User: I want to understand how an antibody Fv covers one surface of its target, a DUF4180 domain-containing protein from Chlorobiaceae. Which surface is it, and how does the starting design meet it? Residues are numbered sequentially along each chain.
Target sequence: MGIQYTLKIDGDILFVTASGSDESPSDVEEYTSALLKICLENGVRRALCDETAVTTSLNTLDTYEIGMFLSKTIPTWLKIAIVFDPDTSFDLRFFESLVVNRGQQIKIFADTGSAMTWLLD
Starting design: VH: EVQLLESGGGLVQPGGSLRLSCAASGFTISSYAMSWVRQAPGKGLEWVSAILAYVDIGYYADSVKGRFTISRDNSKNTLYLQMNSLRDEDTAVYYCAKEGEDGSGNGLEDWGQGTLVTVSS VL: DIQMTQSPSSLSASVGDRVTITCQASQDINKYLNWYQQRPGKAPKLLIFEATSLQTGVPSRFSGSGSGTDFTFTISSLQPEDIATYYCQQGSSPRLTFGQGTKLEIK

Predicted complex (target, then binder):
Amino acid sequence: MGIQYTLKIDGDILFVTASGSDESPSDVEEYTSALLKICLENGVRRALCDETAVTTSLNTLDTYEIGMFLSKTIPTWLKIAIVFDPDTSFDLRFFESLVVNRGQQIKIFADTGSAMTWLLD
Amino acid sequence: EVQLLESGGGLVQPGGSLRLSCAASGFTISSYAMSWVRQAPGKGLEWVSAILAYVDIGYYADSVKGRFTISRDNSKNTLYLQMNSLRDEDTAVYYCAKEGEDGSGNGLEDWGQGTLVTVSS
Amino acid sequence: DIQMTQSPSSLSASVGDRVTITCQASQDINKYLNWYQQRPGKAPKLLIFEATSLQTGVPSRFSGSGSGTDFTFTISSLQPEDIATYYCQQGSSPRLTFGQGTKLEIK
Repeated sequence: MGIQYTLKIDGDILFVTASGSDESPSDVEEYTSALLKICLENGVRRALCDETAVTTSLNTLDTYEIGMFLSKTIPTWLKIAIVFDPDTSFDLRFFESLVVNRGQQIKIFADTGSAMTWLLD
Repeated sequence: EVQLLESGGGLVQPGGSLRLSCAASGFTISSYAMSWVRQAPGKGLEWVSAILAYVDIGYYADSVKGRFTISRDNSKNTLYLQMNSLRDEDTAVYYCAKEGEDGSGNGLEDWGQGTLVTVSS
Repeated sequence: DIQMTQSPSSLSASVGDRVTITCQASQDINKYLNWYQQRPGKAPKLLIFEATSLQTGVPSRFSGSGSGTDFTFTISSLQPEDIATYYCQQGSSPRLTFGQGTKLEIK
């Protein structure tokens, strides 16, 4: 169901490799909540989420709902870099604009190198 | 005016259980991260547990993890701390506290008066 | 977890004196350091957040400074009502930690 992932903690960084499919807002909400619990339990302030193997069928309304969920729930002290397949049809820039509404440190990248550079800055 | 009122403290034997309540007024309890902080007699402050704003994700100090559960009931605007398997070292005044805006885990802006828990054989 | 070390553990000062309390973090916490006042038998009260910012309603004689690992709390002219125990607390990690406290008394 939804999104599968593996994870590793190195220092104060959580590394996530995700796969599967975003078929509804609840798939993303469950995944996000699980990652938040791990960050909180381990005192982690940074996450690199490799979602290049995640496929998405979310429409514009779904994207808006997820953006609003993340803008409420992601704490401003948590820095998250997301790596997405650059060939996706998903509107990454619209999504990004929704999630940073309260000054959240969330950014989307096409490659792991750029993501890590930003995450460590 | 923000107000927090703790209750449910008392005398309990080691291994026993208590449930603490914190009735909130002047703000919506689901919109802020909330913490429990305790103070053993004559000692300093020790953070015990917190719950995120907007989602019911709780996290715990190592000394209480697996024994204590933080929760809230939004319809009653009330925070709870379920304490199981109590030990002598859990004897303390327990405060509930509201974090500042954005649930960043920064400062604890508002505190209740505290409720005393005594664990004694 | 991040350890917070306060100095001194206690001090006595006269009304009008400048009082200084220090706090050291076991790792870099940027500006995410808060100061609390706890009067005897009362709950703690937030005085200063993010190292230097005064909470609403806090008198200007209270101030904070520092960043990284070394922080200072100052009362510029001690008043009788300032008798309390003072705590620093880091908020850099979501797993909050407090200093051991500094008990302040009037001579």

Model: It is a mixed surface, built from helices and neighbouring loops. Its nonpolar part includes the target's L36, L40, F69, P75 and W77. Around these lie positive charges, K37, K72, R45 and R102, and small polar residues such as S33, T73 and T76.

The heavy chain's second CDR loop covers most of the helical part. Heavy L52 and Y59 pack on L40, V55 on F69 and T73, I57 on S33, L36 and K37, and Y54 on K72. Heavy D102, in the third loop, forms a salt bridge with the target's R102 and packs on T76. On the light chain, P94 packs on L40, G43 and W77, while the backbone of S92 hydrogen-bonds to R45.

All structures and binding effects discussed here are computed predictions, not measurements. The baseline is the best-ranked design so far, and each mutant is compared with it.

User: Start with heavy Y59D. What does Y59 do, and what happens with aspartate there?

Model: Y59 sits in the second heavy CDR and lays its aromatic ring on the target's L40. The mutant ranks far worse, so Y59 stays in the baseline. The model no longer settles on a placement for the binder, which leaves no new contacts to read. A likely reason is that aspartate swaps a large, mostly nonpolar surface for a small charged one beside a leucine.

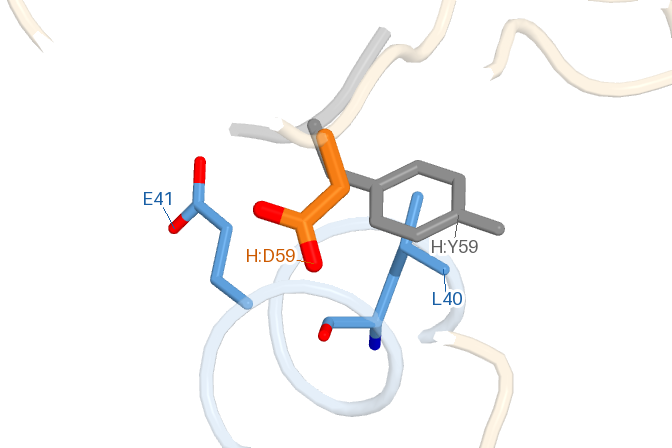
Heavy Y59D beside the target's L40 and E41, with the old side chain in gray, the new one in orange and the target's residues in blue. Here and below, any dashes link polar atoms that lie close in one sampled model; the text follows the consensus of the predictions, so the two can differ.

User: What about a double mutant, heavy Y59W with light S93R?

Model: Heavy Y59 still covers L40 before the change, and light S93, in the third light CDR, only grazes the target's G43. Together the two mutations come out far behind in the prediction, and neither is kept. Again there is no reliable placement. Tryptophan is bulkier than tyrosine, and arginine brings both length and positive charge close to the target's R45, so either could be at fault. This mutant cannot separate them.

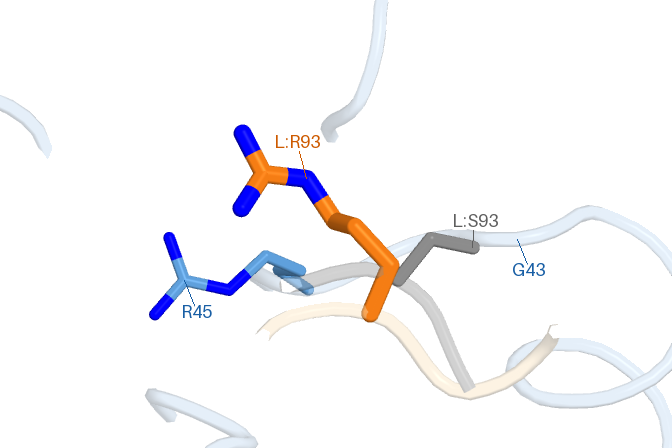
Light S93R, one of the two mutations in this mutant, near the target's G43 and R45.

User: Then try a smaller step at that light-chain position alone: S93T.

Model: The serine has only its slight contact with G43 to lose, and threonine adds just one methyl group. Even so, the mutant is predicted to diminish binding greatly, and the baseline keeps S93. The predicted complex loses its definition here too. Perhaps there is little spare room at this position, though so large a drop from so small a change isn't really explained by the contacts.

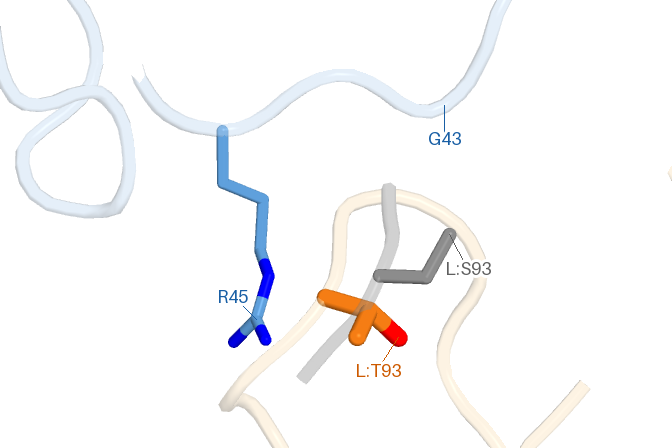
Light S93T near the target's G43 and R45.

User: Back to the heavy chain. What does V55H do?

Model: V55 is a compact nonpolar residue in the second CDR, packed on the target's F69 and T73. With histidine in its place, the mutant ranks far worse, and V55 is retained. The model offers no dependable pose to compare. Histidine is larger and more polar than valine, which probably suits the contact with F69 poorly.

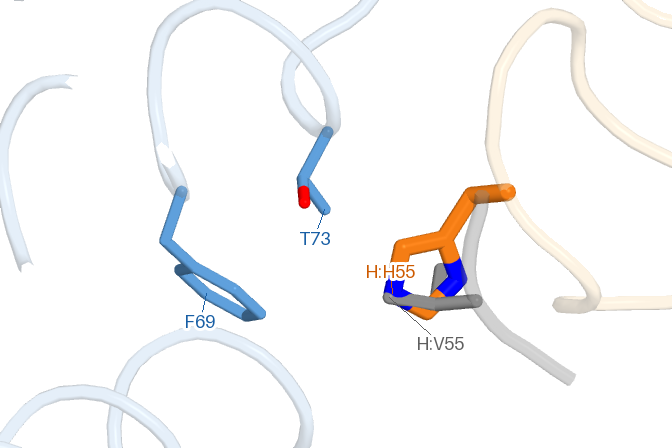
Heavy V55H facing the target's F69 and T73.

User: Next door is heavy Y54, which packs on the target's K72. What if it becomes leucine, Y54L?

Model: This mutant comes out ahead in the prediction, and heavy L54 joins the baseline. The leucine still packs on K72 and now reaches F69 as well. The whole pose shifts: the backbone of heavy A53 gains a hydrogen bond to T73, while I57 loses its contact with L36 and D102 its packing on T76. The likely benefit is a nonpolar side chain against the phenylalanine, though the shift means other contacts may share in it.

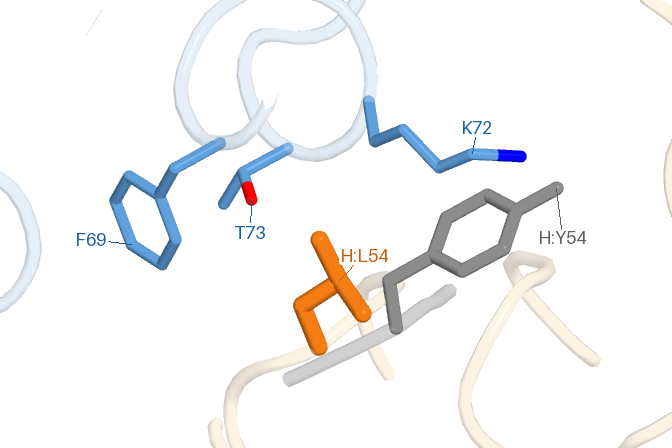
Heavy Y54L with the target's F69, K72 and T73.

User: With L54 in place, consider light S92Y. What is S92 doing?

Model: It holds the target's R45 with two kinds of hydrogen bond, one from its backbone and one from its side chain. The tyrosine mutant ranks worse, so S92 remains. Yet it has contacts to show for itself: Y92 hydrogen-bonds to the target's D12, packs on R45 and keeps the backbone bond. What disappears is the serine side chain's own bond to R45 and, on the heavy chain, the backbone bond from A53 to T73. The larger side chain may gain its contacts at the expense of the fit elsewhere.

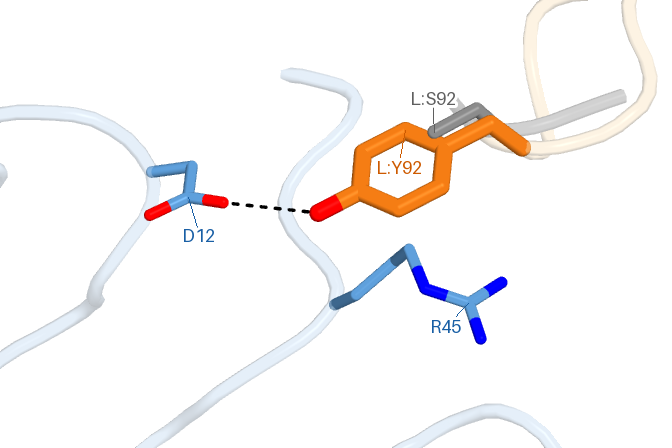
Light S92Y with the target's D12 and R45, the old binder laid onto the new pose.

User: And light Y32R, in the first light CDR?

Model: In the baseline, Y32 makes only marginal contact with the target's T76 and Q105. Replacing it with arginine is predicted to boost binding, and light R32 is carried forward. Its side chain hydrogen-bonds to T76, including that residue's backbone, and packs on T76 and W77. A long side chain rich in hydrogen-bonding groups seems to suit this polar spot beside an aromatic ring.

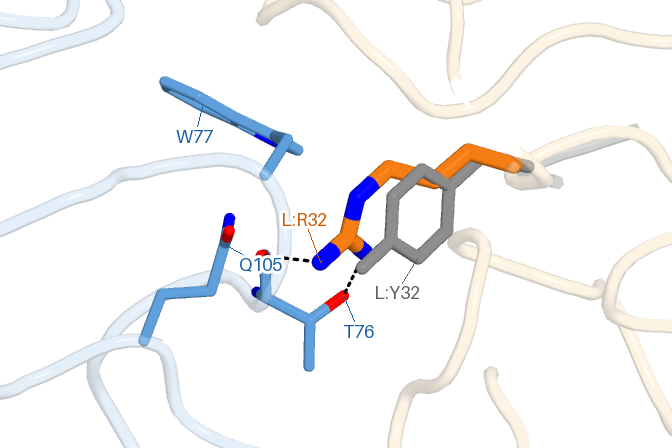
Light Y32R with the target's T76, W77 and Q105.

User: What does heavy L52 contribute now, and what does L52V change?

Model: L52 packs on three nonpolar target residues, L36, L40 and P75. The valine mutant falls behind the baseline in the prediction, so leucine stays. V52 keeps only the contact with L36, and nearby V55 loses its packing on T73. Valine is the shorter side chain, which probably explains the lost reach.

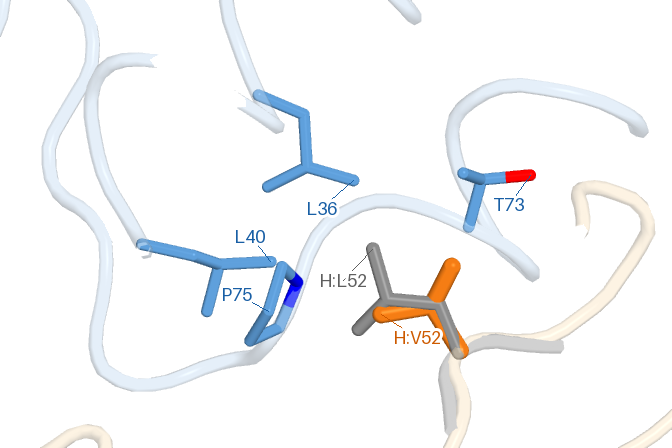
Heavy L52V among the target's L36, L40, T73 and P75.

User: Now two heavy-chain mutations at once, A53V and G103N.

Model: A53 gives the target's T73 a hydrogen bond from its backbone, while G103, in the third CDR, makes only faint contact with T76. The double mutant ranks far worse, and both original residues are kept. With no trustworthy pose, the fate of the T73 bond is unknown. Both mutations add bulk where the residues were small, which may disturb the fit, but the result can't be assigned to either one.

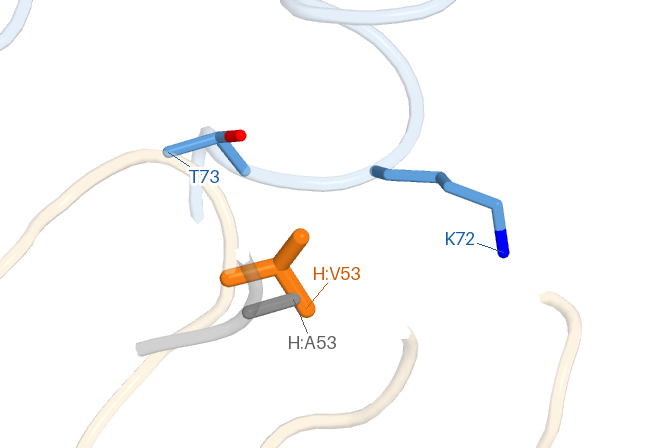
Heavy A53V, one of the two mutations, near the target's K72 and T73, laid onto the earlier design's pose.

User: Let's return to light S93, which now lies near the target's R45 and W77. What about S93F?

Model: S93 has only light contact with those two residues. The phenylalanine mutant comes out behind in the prediction, and serine holds its place. F93 does pack on R45, but light R32 loses its packing on W77. The new ring may crowd the neighbouring arginine's contact, so that gaining one contact costs another.

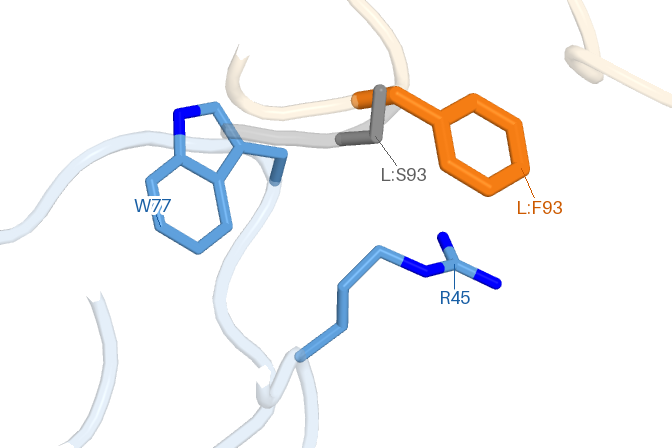
Light S93F near the target's R45 and W77.

User: One residue along, light P94 packs on the target's G43, R45 and W77. What if it is P94L?

Model: That mutant is predicted to diminish binding by a wide margin, so proline stays. L94 holds on to W77 and picks up L40, and heavy I57 also reaches L40. Against that, contact with G43 and R45 goes, and light R32 loses both its bond to the backbone of T76 and its packing on W77. Leucine is as nonpolar as proline but more flexible, so shape may matter more here than greasiness.

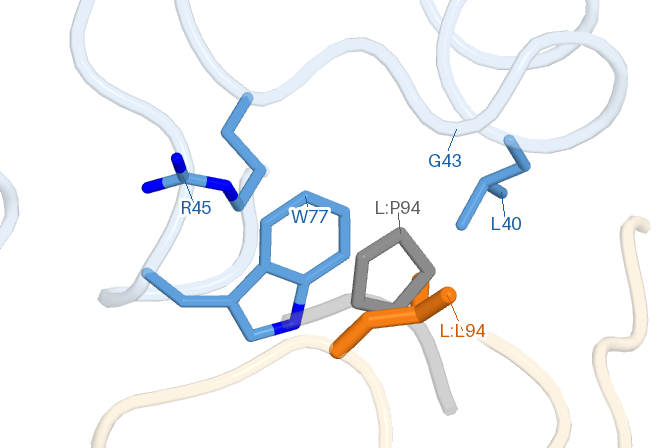
Light P94L with the target's L40, G43, R45 and W77.

User: What about heavy G105L, in the third heavy CDR?

Model: G105 hardly meets the target, with only a slight touch on T76. The mutant ranks worse, and glycine remains in the baseline. L105 touches T76 just as slightly, and the backbone of heavy S104 even gains a hydrogen bond to it. The listed contacts therefore don't account for the decline.

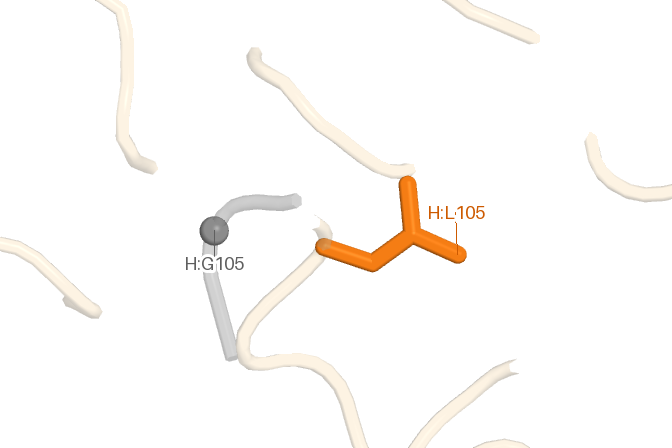
Heavy G105L, with the old binder laid onto the new pose; no target residue is close enough to be drawn.

User: Another pair: heavy S31D with light S93G. What did those serines do?

Model: Very little. Heavy S31, in the first CDR, brushes against the target's K72, and light S93 has its slight contact with R45 and W77. The double mutant comes out ahead in the prediction, and both mutations enter the baseline. Heavy D31 now forms a salt bridge with K72, a natural match of opposite charges, while light G93 touches the same residues as lightly as serine did. The salt bridge is the visible gain, but the mutations were not tested apart, so the credit stays shared.

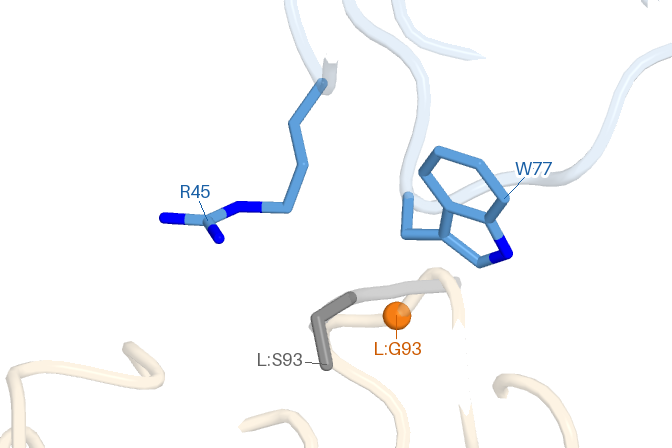
Light S93G, one of the two mutations, near the target's R45 and W77.

User: Does light P94I behave differently from the leucine version?

Model: P94 still packs on G43, R45 and W77, and isoleucine keeps all three contacts. Still, the mutant ranks worse, though not by the wide margin seen with leucine, and P94 is kept. Around it, light S92 gains a backbone hydrogen bond to R45, and heavy L52 trades L40 for P75. Light R32 loses a hydrogen bond to T76. A bulkier, less rigid residue than proline may unsettle these neighbours.

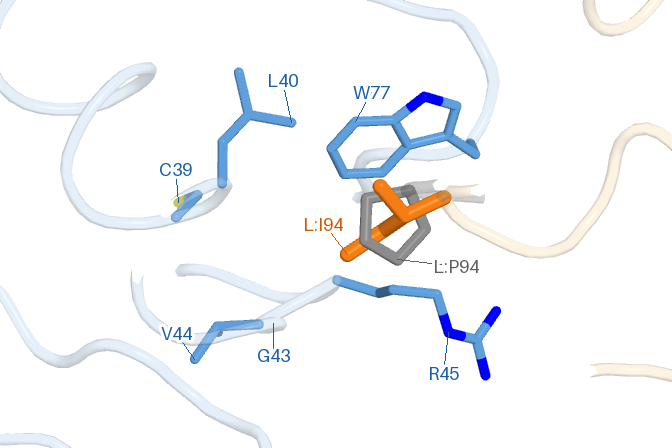
Light P94I with the target's C39, L40, G43, V44, R45 and W77.

User: And heavy N106Q? N106 has only faint contact with the target's T76 and W77.

Model: The prediction puts this mutant level with the baseline, so N106 stays. Glutamine, one carbon longer, does form a hydrogen bond to W77 and packs on it. Those additions bring no predicted advantage, and the contacts don't show why.

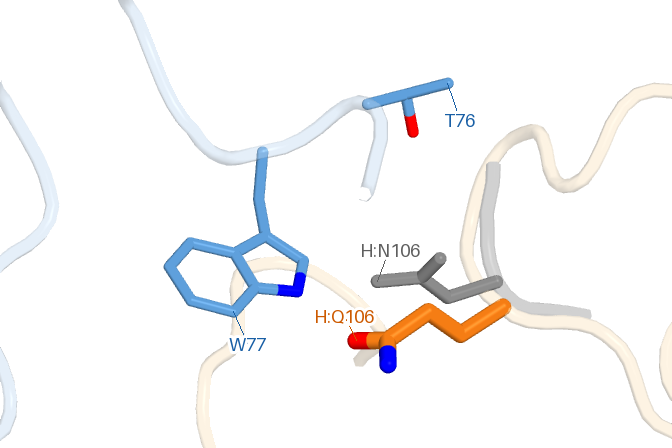
Heavy N106Q near the target's T76 and W77.

User: What about light L96P, where the leucine has no steady contact with the target?

Model: It makes no real difference in the ranking, and L96 is retained. Proline has no steady target contact either, which fits a position that plays little direct part in the interface.

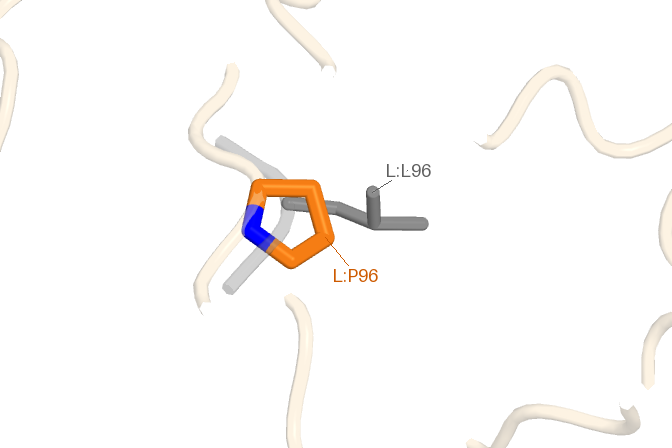
Light L96P; no target residue is close enough to be drawn.

User: Which design stands as the best overall?

Model: It is the baseline carrying heavy S31D and Y54L with light Y32R and S93G, and it ranks far better than the starting design in the prediction. Its modelled interface is a confident one.
Best design: VH: EVQLLESGGGLVQPGGSLRLSCAASGFTISDYAMSWVRQAPGKGLEWVSAILALVDIGYYADSVKGRFTISRDNSKNTLYLQMNSLRDEDTAVYYCAKEGEDGSGNGLEDWGQGTLVTVSS VL: DIQMTQSPSSLSASVGDRVTITCQASQDINKRLNWYQQRPGKAPKLLIFEATSLQTGVPSRFSGSGSGTDFTFTISSLQPEDIATYYCQQGSGPRLTFGQGTKLEIK

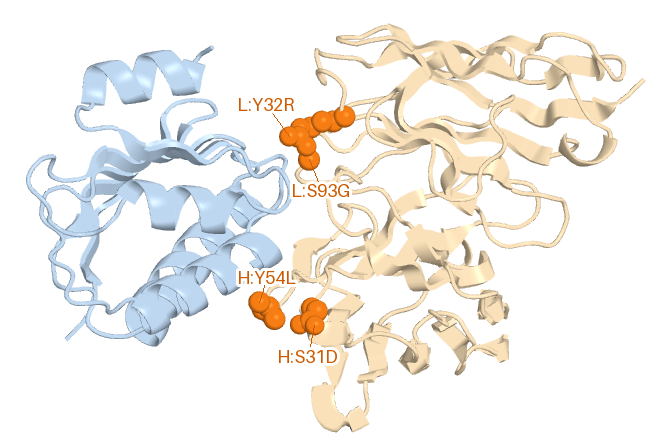
The whole complex, with the target in pale blue, the binder in pale orange and the side chains that differ from the start as orange spheres.

User: So what does this target want from a binder?

Model: The predictions favor a nonpolar second heavy CDR against the helices. Position 52 needs leucine's reach to L36 and L40, as valine falls short. Position 54 favors leucine, on F69 and K72, over tyrosine. Position 55 does better with compact valine than with polar histidine. At 59, tyrosine on L40 is the safe choice: aspartate fares badly, while tryptophan was seen only alongside another mutation. A53 supplies a backbone bond to T73, and valine there remains unresolved for the same reason.

Charge appears useful at the edges. An acidic residue at heavy 31 can pair with K72, though its benefit was never separated from that of light S93G. Arginine at light 32 suits T76 and W77.

In the third light CDR, the predictions favor restraint: serine at 92, proline at 94, and serine or glycine at 93, where threonine and phenylalanine each rank worse. Avoid bulk there, and leucine at heavy 105. Above all, don't judge a mutation by its new contacts alone. Light S92Y and S93F both gain some and still fall behind, apparently because a good contact helps only when its neighbours keep theirs.